Sequence variants of a minibinder against dTTP/UTP pyrophosphatase

The starting design was an 89-residue minibinder that laid two helices against a Bacteroidota dTTP/UTP pyrophosphatase. All structures here were modeled, and every effect on binding is a prediction, not a measurement.

Target sequence: MNSNRKLILASNSPRRKELLGQLGLTFEVKVKEVAEDYPEHLQRAQVAEYLANHKAEAYRADLQDEILITADTIVCLDNLVLNKPADEAEACRMLRQLSGKVHEVITGVCLLSQEKKDLFHDITQVHFRSLSEAEISYYVQNYQPYDKAGAYGAQEWMGMVAIDRIEGSYFNVMGLPVHLLYARLEKFTG

Starting binder: SREEFRELFVEFYELLEKYMKEYGLPPEEQDKIIFGFGDAFFAFLSNKGDEAYEKALELLEELIELLKEKMPEYAEEFEEFRERFEAAR

Computed backbone of the complex, before any changes:
Amino acid sequence: MNSNRKLILASNSPRRKELLGQLGLTFEVKVKEVAEDYPEHLQRAQVAEYLANHKAEAYRADLQDEILITADTIVCLDNLVLNKPADEAEACRMLRQLSGKVHEVITGVCLLSQEKKDLFHDITQVHFRSLSEAEISYYVQNYQPYDKAGAYGAQEWMGMVAIDRIEGSYFNVMGLPVHLLYARLEKFTG
Amino acid sequence: SREEFRELFVEFYELLEKYMKEYGLPPEEQDKIIFGFGDAFFAFLSNKGDEAYEKALELLEELIELLKEKMPEYAEEFEEFRERFEAAR
């Protein structure tokens, strides 16, 4: 890391804080409420990058010498973006859709300073085995995954039961593609 | 067997969740434990053959030492799981 500039992580996610901290980086956390809407025509990685960028732009006027890091993680089944479920019925439907299929976990990341921006993403393919109705019902009732894209958390019970294989970075699945982020930060500060 | 080893992750997760609540670990400490558990699980899923077991067991041993440090009252149960993982490969 070739800069004395302060890093700001725009996330309260415990997983993102842990992941970024494991790179040996010092940072501050600053969070703003930002709308999560995105244009209907965007697909897959475009959505993740749009959301990360949209979040970053909310901080632009506040930046001085800092480097801001924003991230947004989405779940895609083909071109269908699975957002956070509104209720139990929707959560169960999403898990039935994912059951026995391969889906993508995509994290968009934005690095922003006063003078430049770097916007990128990482994609991990996640293979779900077939899930029984009992497994789906148990998870939704006991873990209430309404704050999670695709109705599940990979580090929760459902991840252990459902994920048969991953292709790509599991750090990306947890919310921050740290291997790619570190390389991009070095380039951003070099 | 691969399936037996995988099923132990489910059982171990349920045990960890129970014990972290009973012990009253601070949220930050719980996050570190769940993060280390995820490392081991995804190392297993991301590798093939004997390498999957070797990498997962290495991370599980590190996790189990952390668990014994943070929740020493359950150390015997954590050691039983280490042995069960080793036996299941």

The binder's first helix covered target Trp157, Met160 and Val161, while its second spanned from target Glu18 and Met174 to the strand carrying Ile166. Each candidate was compared with the parent sequence, the best design up to that point. Mutated residues always belong to the binder, and their contact partners to the target.

The first candidate was Tyr13Leu+Phe37Tyr+Phe42Leu. Tyr13 had rested on Glu156, Trp157 and Met160, Phe37 on Met160, and Phe42 on Ala154, Ile163, Ile166 and Tyr170. It greatly underperformed in silico. No reliable pose emerged, so contacts could not explain why.

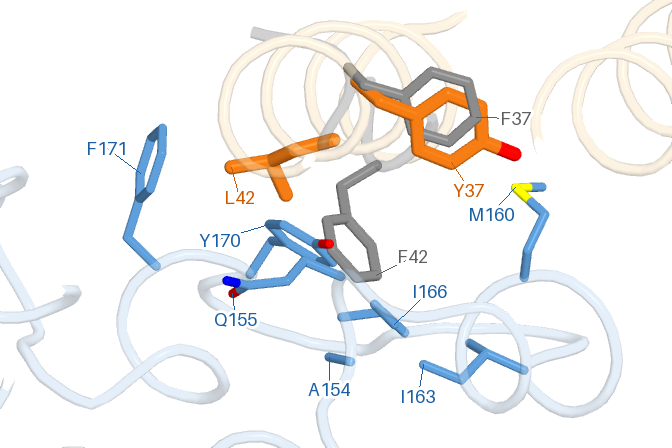
Phe42Leu and Phe37Tyr near target Met160, Ile163 and Tyr170, with old side chains gray, new ones orange and target residues blue. In every panel, a dashed line is a polar contact in that particular model; the description keeps to bonds found in a majority of the models.

Arg6Tyr+Val10Lys+Phe42Gln changed Phe42 along with Arg6, which hydrogen-bonded to the backbone of Met160, Val161 and Ile163, and Val10, which lay against Met160 and Val161. The combination underperformed badly and could not be placed with confidence. A lysine facing that nonpolar patch may have contributed.

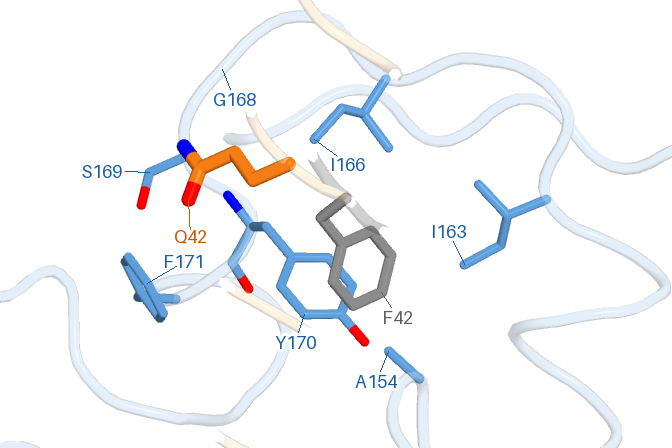
Phe42Gln near target Ile163, Ile166 and Tyr170.

Asp31Trp+Lys32His altered two second-helix residues that only grazed target Pro14 and Glu18, respectively. This candidate underperformed by a wide margin. Its pose was uncertain, and such light original contacts did not account for the loss.

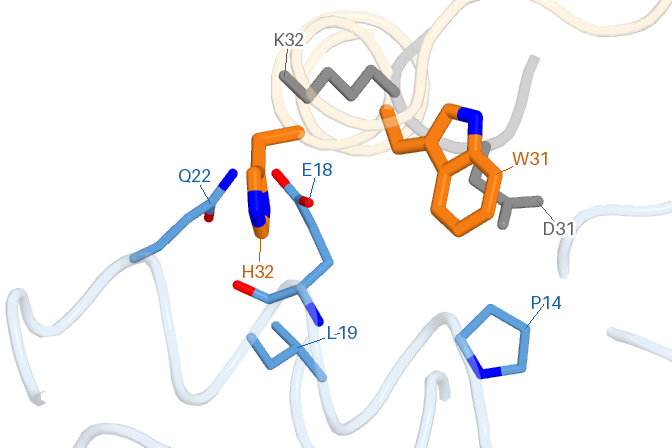
Asp31Trp+Lys32His laid onto the parent pose, near target Pro14 and Glu18.

In Glu17Phe+Phe41Tyr, the glutamate had hydrogen-bonded to Tyr143 and the phenylalanine had covered Gly159 and Met160. The pair heavily underperformed in silico, with no dependable pose. Losing the hydrogen bond or burying a new hydroxyl could have been responsible.

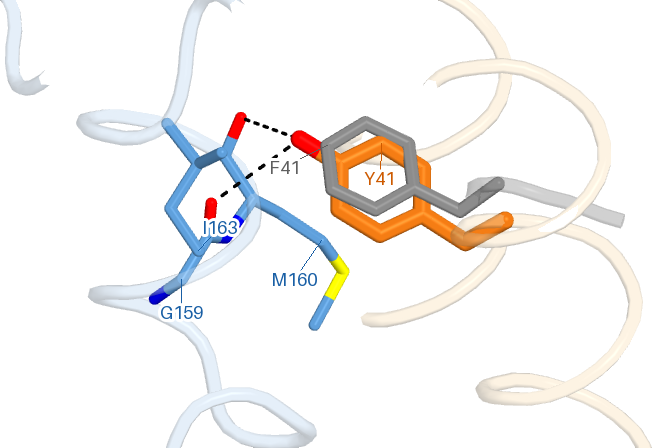
Phe41Tyr beside target Gly159, Met160 and Ile163.

Next came Phe9Met+Phe42Gly+Leu45Val. Phe9 had no lasting target contact, Phe42 sat against Ile166, Tyr170 and their neighbors, and Leu45 met Ile163 and Asp164. The candidate greatly outperformed in silico and became the parent sequence. Met9 stayed off the interface and Gly42 merely brushed Tyr170, but Val45 lay against Ile163, Arg165 and Ile166 and formed a backbone-to-backbone hydrogen bond with Ile166. Binder Phe41 also gained contact with Ile163, and binder Ser46 with Ile166. Removing bulk probably let the helix settle closer to the target strand, although no single mutation could be credited.

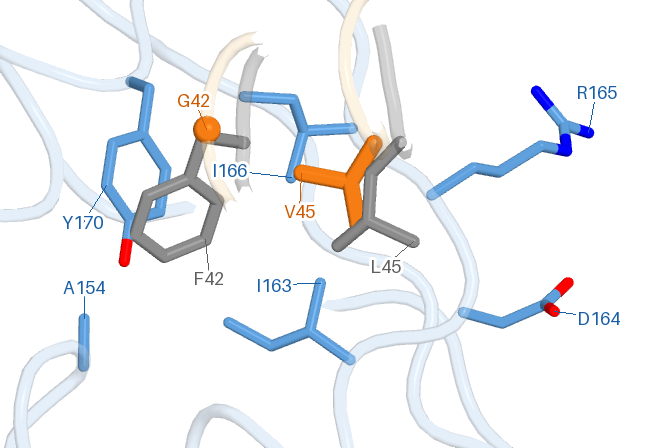
Leu45Val and Phe42Gly near target Ile163, Arg165, Ile166 and Tyr170.

Glu17Gln+Ser46Ala changed the hydrogen-bond partner of Tyr143 and the serine resting on Ile166. It underperformed the new parent sequence. Ala46 still met Ile166, whereas Gln17 lost hold of Tyr143, suggesting that the carboxylate was the better acceptor for that tyrosine.

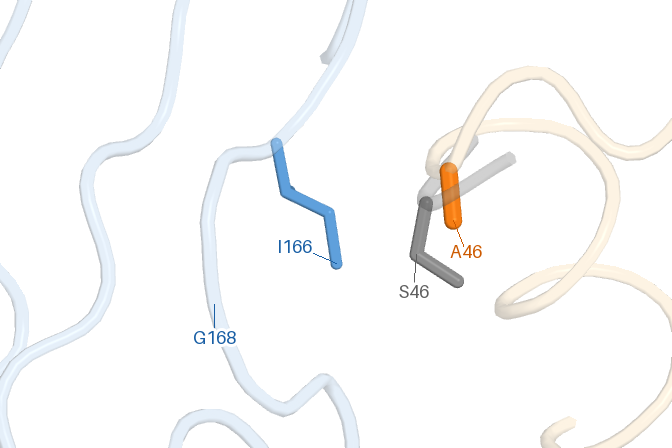
Ser46Ala beside target Ile166 and Gly168.

Asp31Asn+Phe37Leu+Val45Gln replaced a light contact with target Pro14 and Arg15, a ring on Met160, and the valine at the strand. In silico, it underperformed severely. Asn31 made no lasting contact, and Leu37 retained Met160. Gln45 hydrogen-bonded to the backbone of Ile163 and Arg165 but lost the Ile166 bond, while binder Arg2 lost its bond to the Asp164 backbone. The longer, polar side chain may have disturbed the fit along the strand.

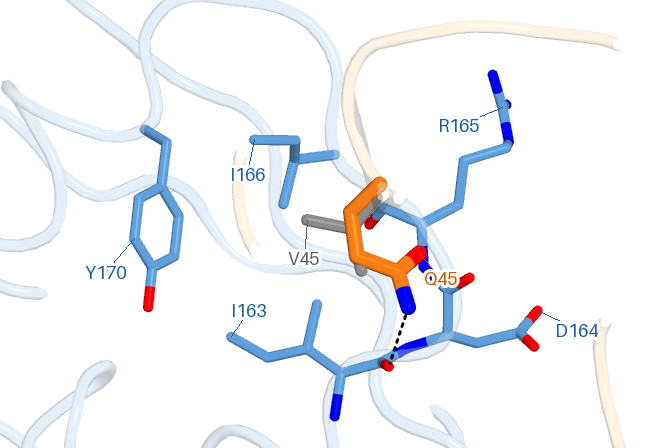
Val45Gln near target Ile163, Arg165 and Ile166.

Before Arg6Pro+Glu14Ala+Phe41Tyr, Arg6 had bonded to the backbone of Met160 and Val161, Glu14 had bonded to Trp157, and Phe41 had contacted Gly159, Met160, Ile163 and Tyr170. The candidate underperformed greatly and had no trustworthy placement. Proline and alanine cannot make those side-chain hydrogen bonds, and proline may also have strained the helix.

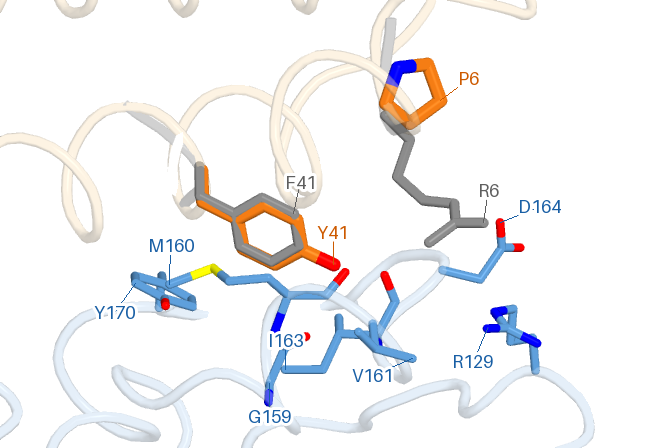
Phe41Tyr and Arg6Pro laid onto the parent pose, near target Arg129, Met160 and Tyr170.

Arg2Phe+Phe41Met exchanged the arginine bonded to the Asp164 backbone and the ring between Met160 and Tyr170. A large underperformance in silico followed. Phe2 only skimmed Asp164, and Met41 kept Met160 and Tyr170 but lost Gly159 and Ile163. A new salt bridge from binder Arg6 to Asp164 and a contact from binder Phe35 to Phe171 apparently could not compensate.

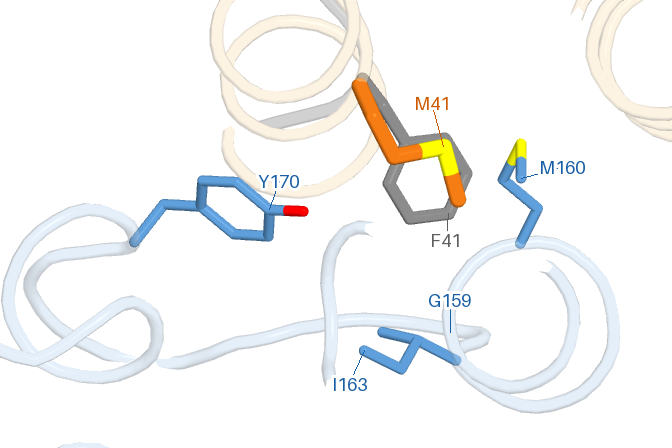
Phe41Met among target Gly159, Met160, Ile163 and Tyr170.

Arg6Phe+Phe41Tyr changed two residues that engaged Met160, one by hydrogen bonding and one by packing. It underperformed heavily, leaving the pose unresolved. Every candidate with Tyr41 had now behaved this way, which hinted at a poorly accommodated hydroxyl, though that mutation never appeared alone.

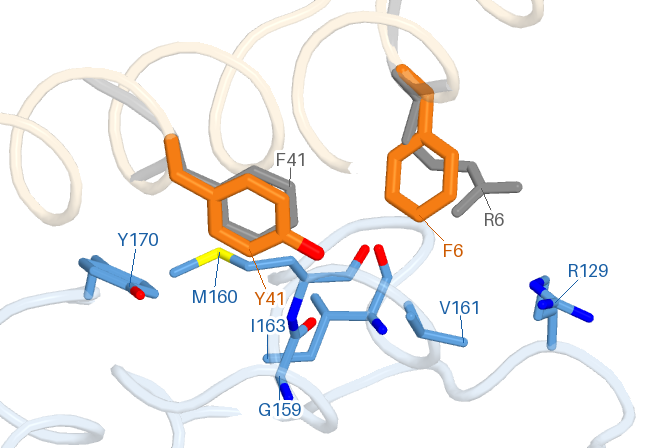
Phe41Tyr and Arg6Phe laid onto the parent pose, near target Met160, Val161 and Ile163.

Arg6Pro+Glu17Asn+Phe35Asp replaced the backbone-bonding arginine, the partner of Tyr143, and a ring lying on target Arg15, Glu18, Leu19, Gln22 and Met174. The set greatly underperformed in silico. Without a credible pose, repulsion between Asp35 and target Glu18 remained just one possible cause.

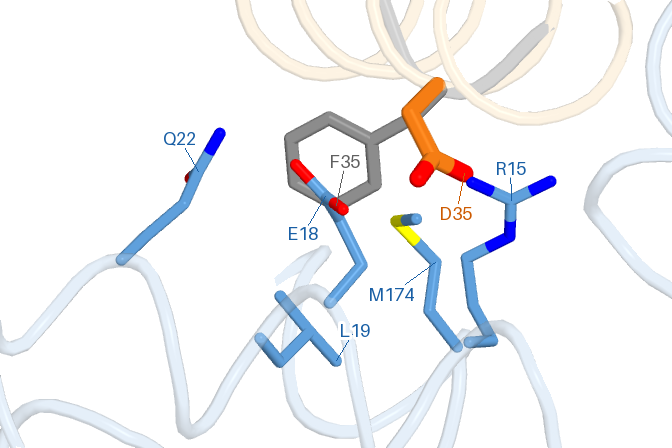
Phe35Asp laid onto the parent pose, near target Glu18, Leu19 and Met174.

Glu17Met+Ser46Met put methionines at the positions touching Tyr143 and Ile166. It underperformed the parent sequence by a large margin. Met46 reached both Ile166 and Tyr170, but Met17 found no stable partner. The missing hydrogen bond, crowding near the strand, or both may have outweighed the added packing.

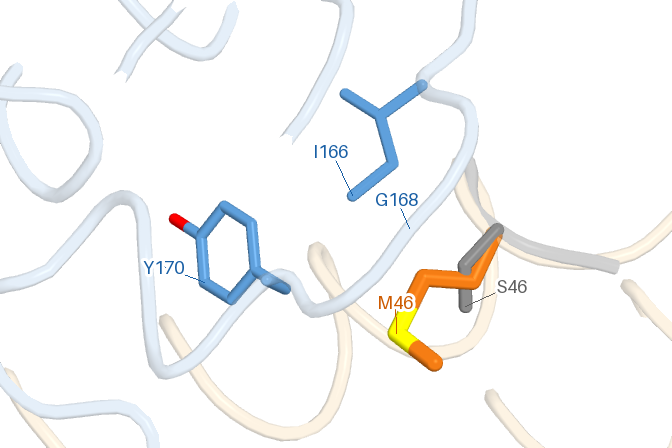
Ser46Met near target Ile166, Gly168 and Tyr170.

Phe35Leu+Phe37Leu exchanged two second-helix rings, the first spread over target Met174 and the region around Glu18, the second on Met160. This pair outperformed in silico and was carried forward into the parent sequence. Leu35 kept just Glu18 and Met174, Leu37 held Met160, and binder Tyr13 gained contact with Tyr143. Smaller hydrophobic side chains may have let the binder seat better overall, even with position 35 touching less.

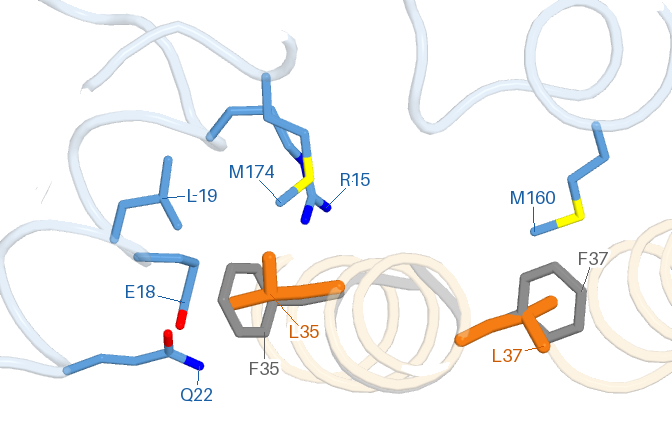
Phe35Leu+Phe37Leu near target Glu18, Met160 and Met174.

Arg6Gly+Tyr13Leu removed an arginine that now leaned on Met160, close to the like charge of Arg129, and a tyrosine spanning Tyr143, Glu156, Trp157 and Met160. The result underperformed severely. Gly6 lost contact, and Leu13 reached only Trp157 and Met160. Reduced coverage and a more flexible helix were plausible causes.

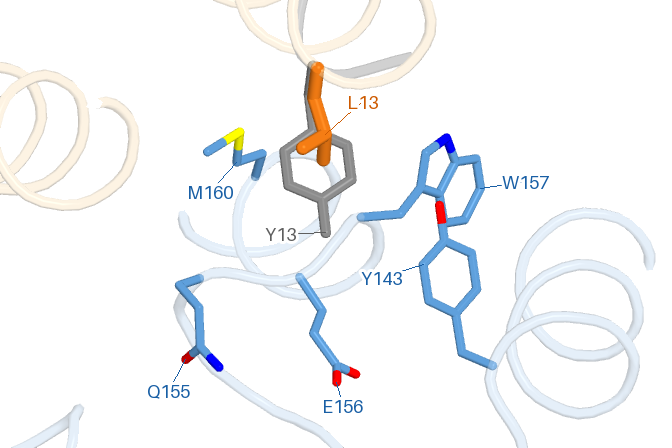
Tyr13Leu near target Tyr143, Glu156, Trp157 and Met160.

Tyr13His+Glu17Gln+Leu35Tyr altered both residues touching Tyr143, plus the leucine on target Glu18 and Met174. In silico, the candidate underperformed. His13 retained only Trp157 and Met160, Gln17 grazed Tyr143 without a hydrogen bond, and Tyr35 traded Met174 for target Arg15. A looser hold on Tyr143 probably contributed.

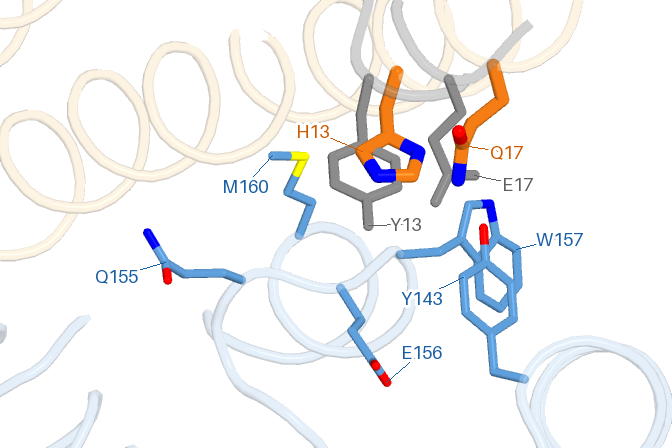
Tyr13His and Glu17Gln near target Tyr143, Trp157 and Met160.

In Asp39Asn+Phe41Val+Val45Lys, the aspartate had lightly touched target Gln22, Phe171 and Met174, while Phe41 and Val45 had covered the surface from Gly159 to Ile166. It underperformed greatly. Asn39 stayed peripheral, and Val41 reached only Met160. Lys45 kept the Ile166 bond and added others to the backbone of Gly159, Met160 and Ile163, but binder Arg2 lost its Asp164 bond. The new polar contacts seemed a poor substitute for the ring's packing.

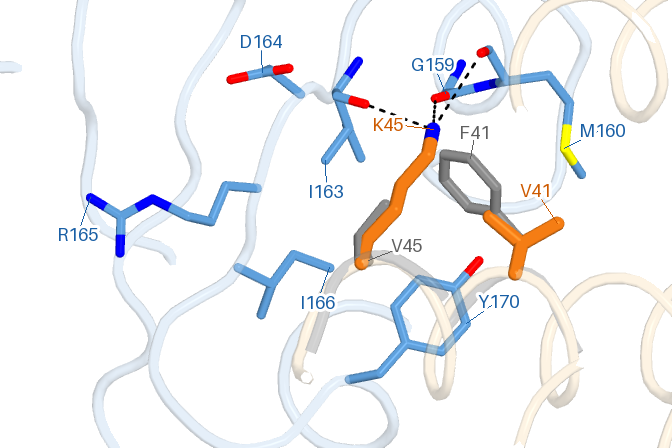
Val45Lys and Phe41Val near target Gly159, Met160, Ile163 and Ile166.

Val10Lys+Tyr13His+Leu35Lys changed two residues lying over Trp157 and Met160, together with the leucine on target Glu18 and Met174. It heavily underperformed in silico. Lys10 lost Met160, His13 and binder Glu17 both lost Tyr143, and Lys35 formed a salt bridge with Glu18 but left Met174. The charge pair apparently did not repay the contacts surrendered.

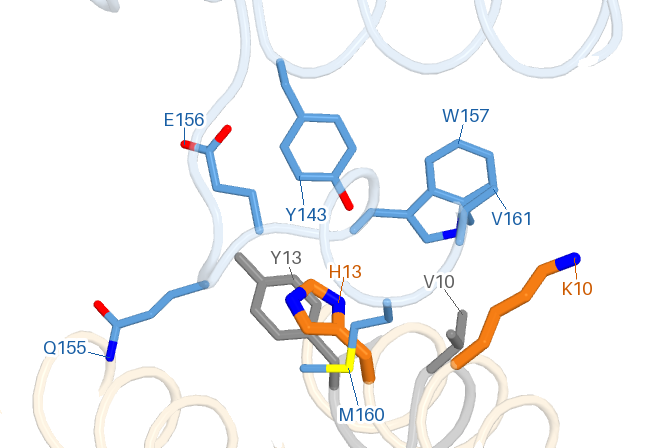
Tyr13His and Val10Lys near target Tyr143, Trp157, Met160 and Val161.

Arg6Asp+Glu17Arg+Asp31Arg reversed the charges of residues touching target Met160, Tyr143 and, faintly, Pro14. This candidate underperformed by a wide margin and yielded no reliable pose. Any attraction between Asp6 and target Arg129 seemed insufficient, but the cause remained unclear.

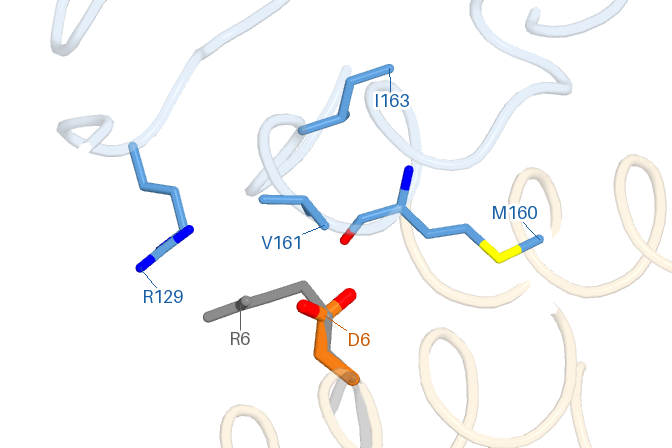
Arg6Asp laid onto the parent pose, near target Arg129, Met160 and Val161.

The best design overall carried Phe9Met+Phe35Leu+Phe37Leu+Phe42Gly+Leu45Val. It greatly outperformed the starting design in silico, and its interface was predicted with confidence.

Final binder: SREEFRELMVEFYELLEKYMKEYGLPPEEQDKIILGLGDAFGAFVSNKGDEAYEKALELLEELIELLKEKMPEYAEEFEEFRERFEAAR

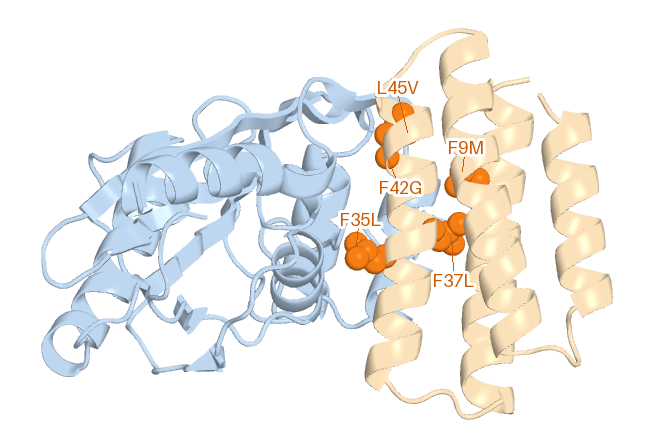
The whole final complex, with the target pale blue, the binder pale orange and side chains that differ from the start as orange spheres.

The predictions favored a hydrophobic cover over target Met160, built from binder Val10, Tyr13, Leu37 and Phe41, with full-sized aromatic rings at 13 and 41. Along the target strand they favored compact binder residues, Gly42, Val45 and Ser46, with a backbone hydrogen bond to target Ile166. A moderate hydrophobe, binder Leu35, suited target Met174. Around these contacts, the preferred design kept hydrogen bonds from binder Arg2, Glu14 and Glu17 to target Asp164, Trp157 and Tyr143, respectively, and retained arginine at 6.

The predictions disfavored candidates that replaced binder Arg6, Tyr13, Glu17 or Phe41, put a charge at 10 or 35, or placed a long polar side chain at 45. Because every candidate combined mutations, these preferences were clearer for groups of positions than for any one residue.